# An antibody Fv against an Anaerococcus ATP-cone protein

The binder covers a mostly helical surface of an ATP-cone domain-containing protein from Anaerococcus. This surface combines a patch of acidic side chains, a lysine, a short glycine-containing loop and a helix bearing aromatic and aliphatic groups.

Target sequence: MSELSQMVLDYYKNKEYDINKIVNEIDKLKIDVVKDYLDNSPDESLYVIKRSGNLEQYSRDKIARSIKNAADSNGQYLNRSDVEILMEDVSNHMKDLNRKVFKTSEIKEFVKQSLKDEGYGKIYDSYVSYIQV

Starting heavy and light variable domains: VH: DVQLQESGPSLVKPSQTLSLTCSVTGDSITRRAWSWIRKFPGNRLEYMGYVGKRGRTVYNPSLKSRISITRDTSKNQYYLDLNSVTTEDTATYYCANYNLVYWGQGTLVTVSA VL: DIVLTQSPATLSVTPGNSVSLSCRASQSIRTSLHWYQQKSHESPRLLIKYVSQLVSGIPSRFRGRGRGTRFRLSINSVETEDFGMYFCQQDFKVIYTFGGGTKLEIK

Every structure and binding effect described here is a computational prediction, not a measurement. Residues are numbered sequentially along each chain, without an antibody numbering scheme, and binder residues are marked heavy or light. Each variant makes one replacement in the incumbent, the best design so far.

## Contacts from CDR-H2, CDR-L3 and CDR-H3

Q: Heavy Arg54, in CDR-H2, forms salt bridges with target Asp89 and Glu118 and lies against Ile85 and Glu118. Does the heavy p.Arg54Lys variant hold the target more tightly?

A: Seemingly not; its predicted grip loosens greatly, and no reliable complex emerges. Lysine keeps the charge, but probably lacks the reach and broad guanidinium group needed to span two carboxylates. The starting design remains the incumbent.

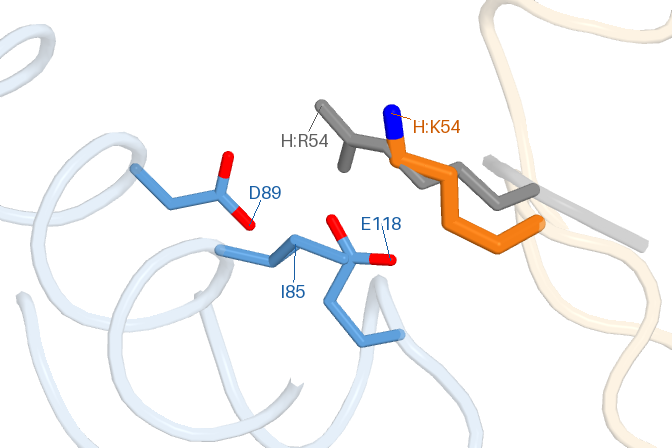
Heavy p.Arg54Lys beside target Ile85, Asp89 and Glu118, with the old side chain gray, the new one orange and target residues blue. In every panel, a dashed line is a polar contact in that particular model; the text follows the consensus of the predictions, so the two can differ.

Q: Light Phe92, in CDR-L3, rests on target Val128. Does light p.Phe92Tyr make a better binder?

A: No, it is predicted to be no different. Tyrosine keeps the Val128 contact and hydrogen bonds to target Gln132, while light Asp91 loses its backbone hydrogen bond to target Tyr124. Gain and loss may cancel, and phenylalanine stays.

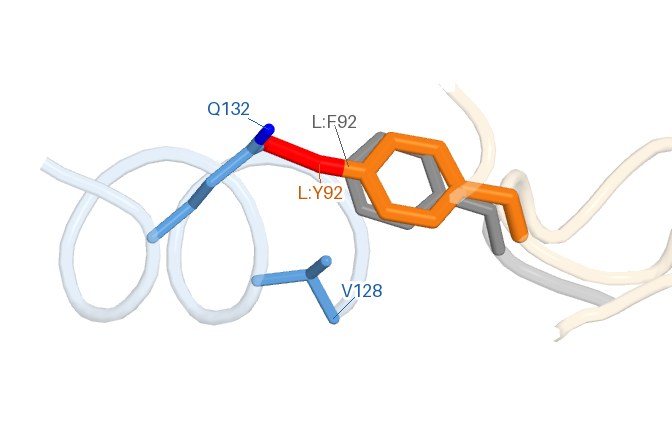
Light p.Phe92Tyr with target Val128 and Gln132.

Q: Heavy Lys53, in CDR-H2, pairs with target Asp89 and sits against Asp117, sharing a backbone-to-backbone hydrogen bond with it. Can heavy p.Lys53Arg be regarded as beneficial for engaging the target?

A: No, it is computed to be inconsequential. Arginine preserves these contacts and adds a salt bridge to target Glu118, while light Arg30 meets target Gln132. Either cation appears adequate here, so lysine is retained.

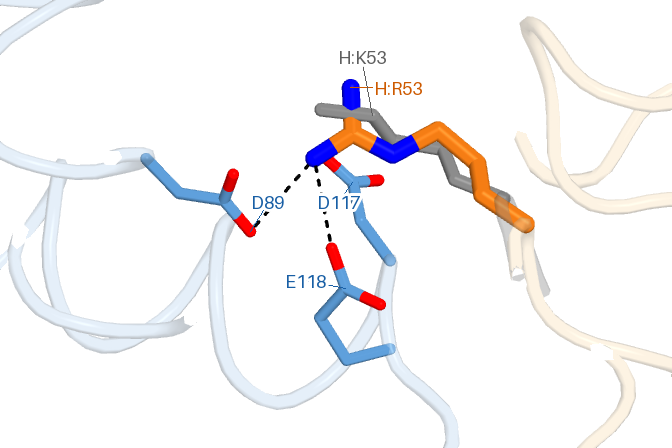
Heavy p.Lys53Arg with target Asp89, Asp117 and Glu118.

Q: Heavy Tyr98, in CDR-H3, leans on target Lys116. Does heavy p.Tyr98Phe leave binding better or worse than the incumbent's?

A: Neither; predicted binding looks about equal. Phenylalanine touches the same lysine, suggesting that the hydroxyl contributes little. The incumbent is unchanged.

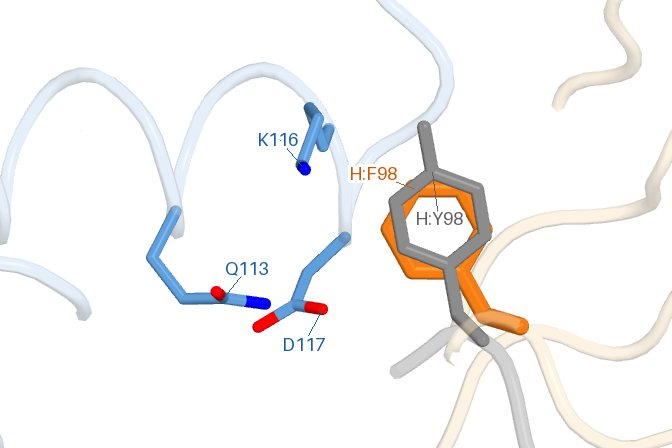
Heavy p.Tyr98Phe near target Gln113, Lys116 and Asp117.

## The acidic patch

Q: Heavy Arg54 links target Asp89 and Glu118 while touching Ile85. Is heavy p.Arg54Phe positive, negative or null for affinity?

A: Strongly negative, most likely, with no dependable binding pose predicted. A ring might suit Ile85, but it cannot offset two negative charges. Together with the lysine variant, this suggests a need for both arginine's charge and its shape, and arginine stays.

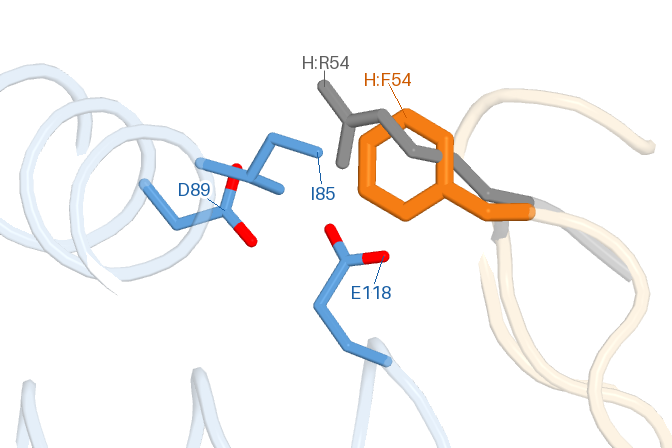
Heavy p.Arg54Phe, overlaid on the incumbent's pose, with target Ile85, Asp89 and Glu118.

Q: Heavy Lys53 contacts target Asp117 and forms a salt bridge with Asp89. Does the heavy p.Lys53Phe variant hold on more tightly?

A: Seemingly not; its modelled grip is far weaker, and its placement on the target is uncertain. Since arginine is tolerated, the likely problem is an uncharged ring among acidic side chains. The replacement is dropped.

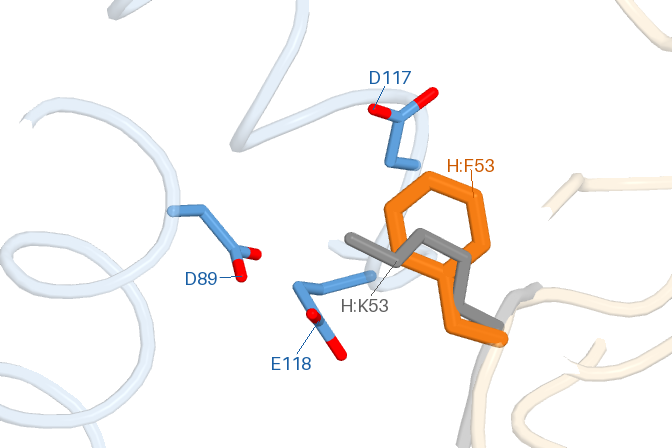
Heavy p.Lys53Phe, overlaid on the incumbent's pose, with target Asp89, Asp117 and Glu118.

Q: Heavy Gly52, in CDR-H2, only grazes target Asp117. Does heavy p.Gly52Ser improve the binder?

A: No, it makes a much worse one in the prediction, with no convincing complex. So faint a contact does not explain this. Glycine may allow a close approach or a backbone shape that positions heavy Lys53 and Arg54, and it is kept.

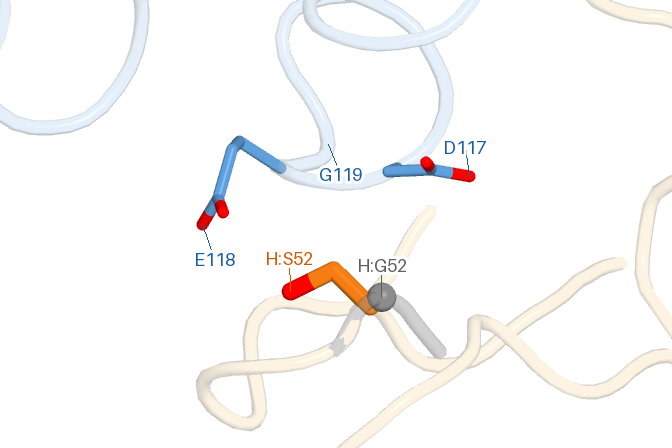
Heavy p.Gly52Ser near target Asp117, Glu118 and Gly119.

## The glycine loop and the following helix

Q: Light Val94, in CDR-L3, nestles against target Gly121, Tyr124 and Asp125, and its backbone hydrogen bonds to Asp125. Is light p.Val94Leu beneficial for engagement?

A: No, its predicted effect is negligible. Leucine keeps the hydrogen bond but, of those three residues, packs only against Tyr124. Elsewhere, heavy Tyr98 gains packing and a hydrogen bond with target Asp117, and light Tyr96 hydrogen bonds to target Lys116. A small adjustment apparently accommodates the larger hydrophobic group, but valine stays.

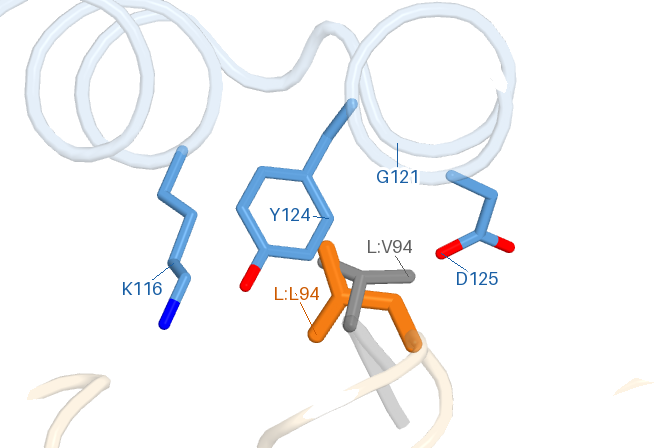
Light p.Val94Leu with target Lys116, Gly121, Tyr124 and Asp125.

Q: Heavy Arg56, in CDR-H2, lies along target Glu118, Gly119 and Tyr120. Is binding better or worse with heavy p.Arg56Leu?

A: Neither; computed binding is much the same. Leucine covers the same three residues, so in this design packing seems to matter more than charge at this position. The incumbent keeps arginine.

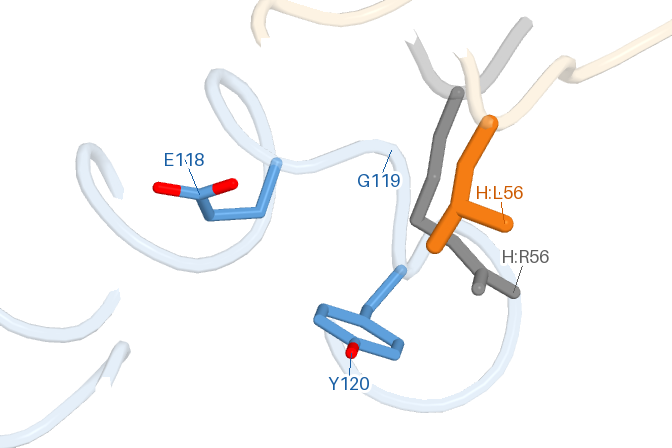
Heavy p.Arg56Leu with target Glu118, Gly119 and Tyr120.

Q: Light Val94 fits against target Gly121, Tyr124 and Asp125. How does light p.Val94Arg rate for affinity: positive, negative or null?

A: Very negative, most likely; the prediction finds no trustworthy pose. Although Asp125 offers an opposite charge, a site that accepts valine and leucine is probably too confined for a long, charged side chain. The variant is set aside.

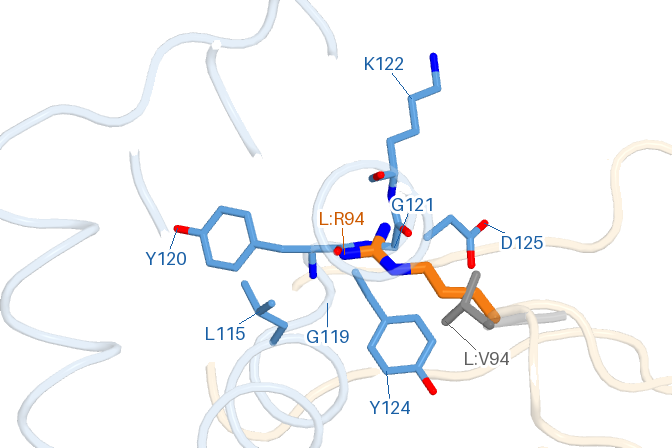
Light p.Val94Arg, overlaid on the incumbent's pose, near target Gly121, Tyr124 and Asp125.

## The heavy chain from target Gln113 to Tyr120

Q: Heavy Tyr50, in CDR-H2, presses on target Lys116 and Gly119 and hydrogen bonds to the Lys116 backbone. Does the heavy p.Tyr50Gly variant grip the target more tightly?

A: Seemingly yes; predicted binding improves. Glycine makes no lasting target contact itself, but heavy Ala33 now meets target Asp117, and heavy Asn99 hydrogen bonds to target Gln113 and Lys116. Removing the ring plausibly lets neighboring loops settle closer, outweighing the lost contacts. This variant becomes the incumbent.

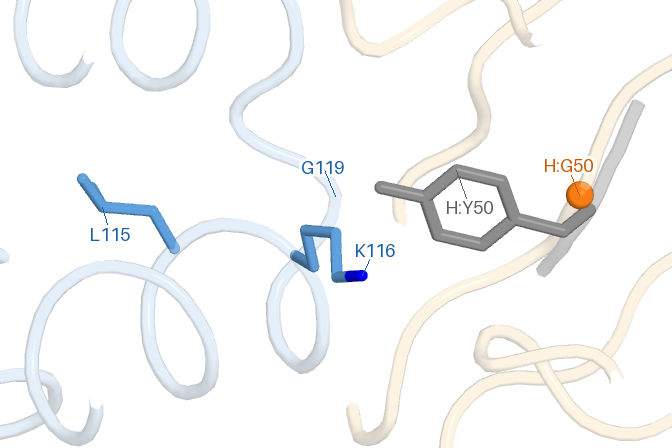
Heavy p.Tyr50Gly near target Leu115, Lys116 and Gly119.

Q: In this incumbent, heavy Arg56 rests on target Gly119 and Tyr120 and hydrogen bonds to Tyr120. Does heavy p.Arg56Ile yield a better binder?

A: No, a far worse one is predicted. Isoleucine keeps the packing but not the hydrogen bond. Heavy Asn99 also loses both its hydrogen bonds, and light Val94 no longer packs against target Asp125. The contrast with leucine could reflect isoleucine's branching near the backbone, or a greater role for arginine once heavy Tyr50 is gone. Arginine stays.

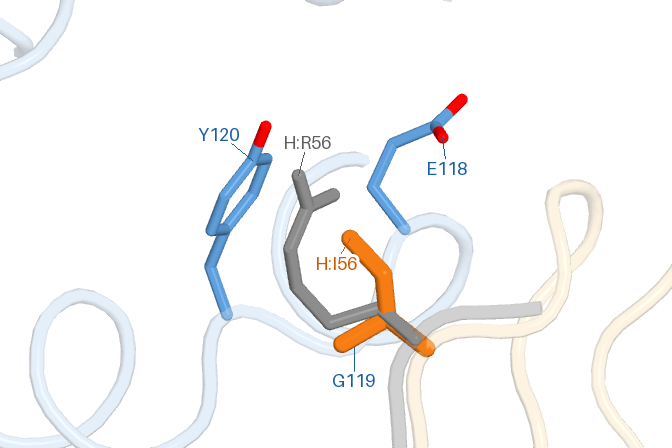
Heavy p.Arg56Ile with target Glu118, Gly119 and Tyr120.

Q: Heavy Asn99, in CDR-H3, hydrogen bonds to target Gln113 and Lys116. Can heavy p.Asn99Tyr be considered beneficial?

A: No, it is predicted to be detrimental. Tyrosine lies against target Lys116 and Asp117 and hydrogen bonds to Asp117 instead. Light Tyr96 trades its hydrogen bond to Lys116 for packing, and light Val94 loses contact with target Tyr124. The ring probably disturbs a polar network that the compact amide fits, so asparagine is retained.

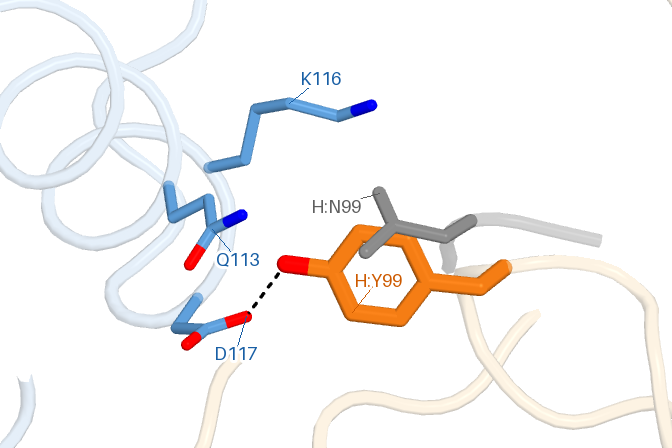
Heavy p.Asn99Tyr with target Gln113, Lys116 and Asp117.

Q: Heavy Ala33, in CDR-H1, sits against target Asp117. Does heavy p.Ala33Asp bind better or worse than the incumbent?

A: Far worse, by prediction, and no well-defined complex appears. The replacement would put one carboxylate against another where only a methyl group sat, making repulsion and crowding likely causes. Alanine stays.

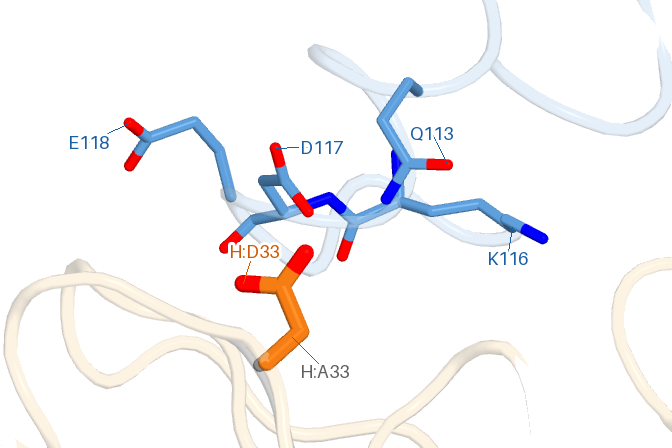
Heavy p.Ala33Asp, overlaid on the incumbent's pose, near target Gln113, Lys116, Asp117 and Glu118.

Q: Heavy Arg56 touches target Gly119 and both packs against and hydrogen bonds to Tyr120. Is heavy p.Arg56Lys positive, negative or null for affinity?

A: Heavily negative, most likely. In the model, lysine touches only Gly119, heavy Val58 leaves that residue, and heavy Asn99 loses both hydrogen bonds. New contacts from heavy Ala33 to target Lys116 and Asp117, and from heavy Tyr47 to Lys116, do not compensate. Charge alone seems insufficient: with heavy Gly50 present, arginine's fit against Tyr120 may steady the wider interface. The incumbent stands.

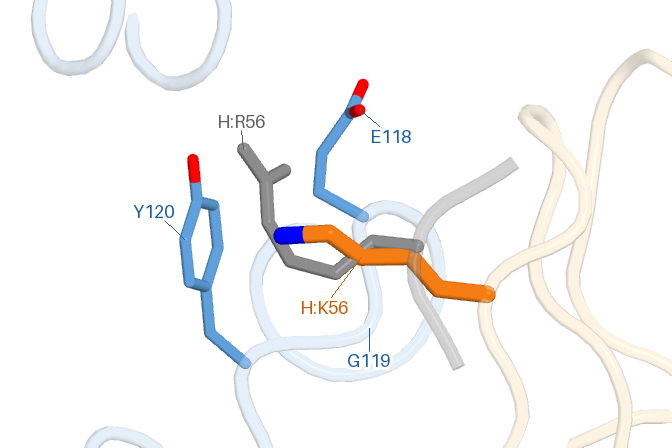
Heavy p.Arg56Lys with target Glu118, Gly119 and Tyr120.

Q: Heavy Tyr98 still leans on target Lys116. Does the heavy p.Tyr98Val variant take a firmer hold?

A: Seemingly yes; its modelled grip tightens. Valine keeps the contact, and light Tyr96 now packs against Lys116 too. Phenylalanine makes no difference in the starting design, so reduced bulk may be what helps, although the two variants also differ at heavy position 50. This variant becomes the incumbent, carrying heavy Gly50 with it.

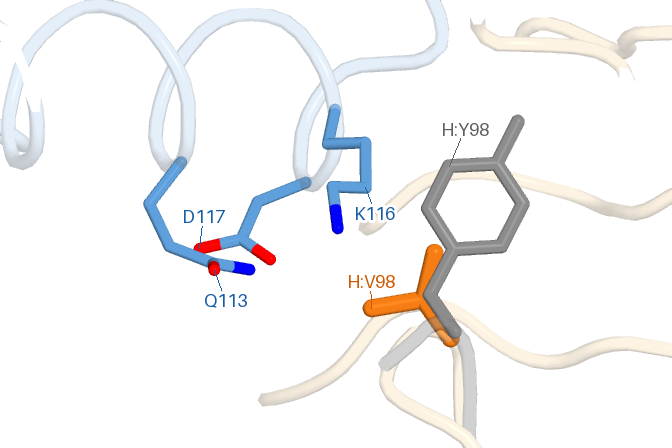
Heavy p.Tyr98Val with target Gln113, Lys116 and Asp117.

Q: Heavy Thr57, in CDR-H2, just brushes target Gly119. Does heavy p.Thr57Leu make this a better binder?

A: No, predicted binding is essentially unchanged. Leucine is equally remote from the target, so this side chain probably contributes little to the interface. Threonine is kept.

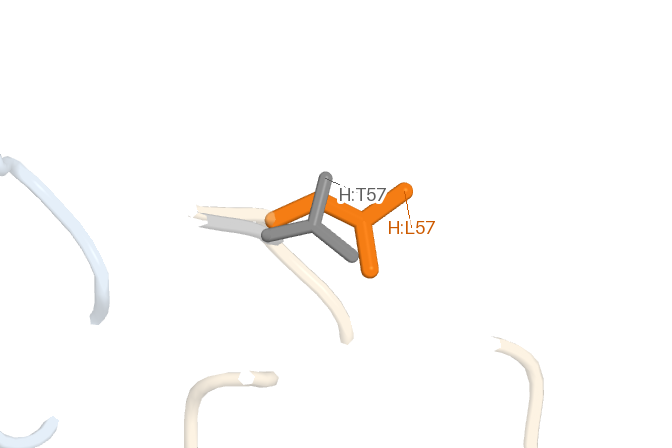
Heavy p.Thr57Leu, with no target residue near enough to be drawn.

## What the target wants from a binder

The best design combines heavy p.Tyr50Gly and p.Tyr98Val. It is predicted to bind far better than the starting design, with a confidently modelled interface.

Final sequences: VH: DVQLQESGPSLVKPSQTLSLTCSVTGDSITRRAWSWIRKFPGNRLEYMGGVGKRGRTVYNPSLKSRISITRDTSKNQYYLDLNSVTTEDTATYYCANVNLVYWGQGTLVTVSA VL: DIVLTQSPATLSVTPGNSVSLSCRASQSIRTSLHWYQQKSHESPRLLIKYVSQLVSGIPSRFRGRGRGTRFRLSINSVETEDFGMYFCQQDFKVIYTFGGGTKLEIK

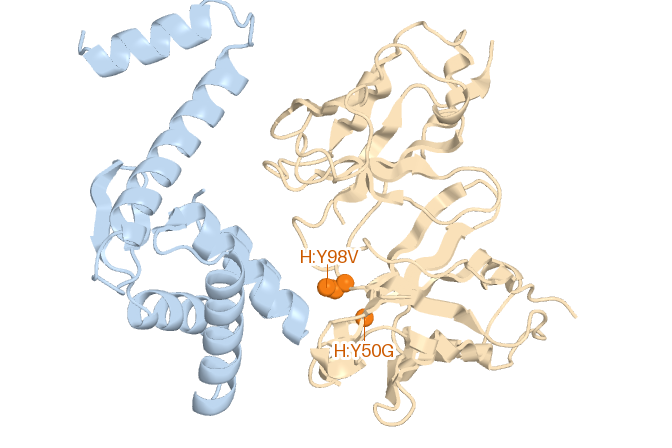
The whole final complex, with the target pale blue, the binder pale orange and side chains that differ from the start as orange spheres.

At the acidic patch, the predictions favor arginine at heavy 54 and either lysine or arginine at heavy 53. In the final model, both positions pair with target Glu118, and heavy Lys53 also reaches Asp89. Glycine at heavy 52 and a small, neutral residue at heavy 33 suit the close approach to target Asp117.

Around target Lys116, the predictions favor less bulk: glycine at heavy 50, valine at heavy 98 and asparagine at heavy 99. That lysine ends up held by heavy Val98 and Asn99, light Tyr96 and a salt bridge from light Asp91. With heavy Gly50 in place, arginine is preferred at heavy 56, against target Gly119 and Tyr120. Along the following helix, light 94 suits valine or leucine against target Tyr124, and light 92 accepts either phenylalanine or tyrosine against Val128.

The predictions argue against phenylalanine at heavy 53 or 54, serine at heavy 52, an acid facing target Asp117, a large ring at heavy 99 and arginine at light 94. They also disfavor lysine at heavy 54 and, alongside heavy Gly50, lysine or isoleucine at heavy 56, so preserving charge or packing alone is not enough.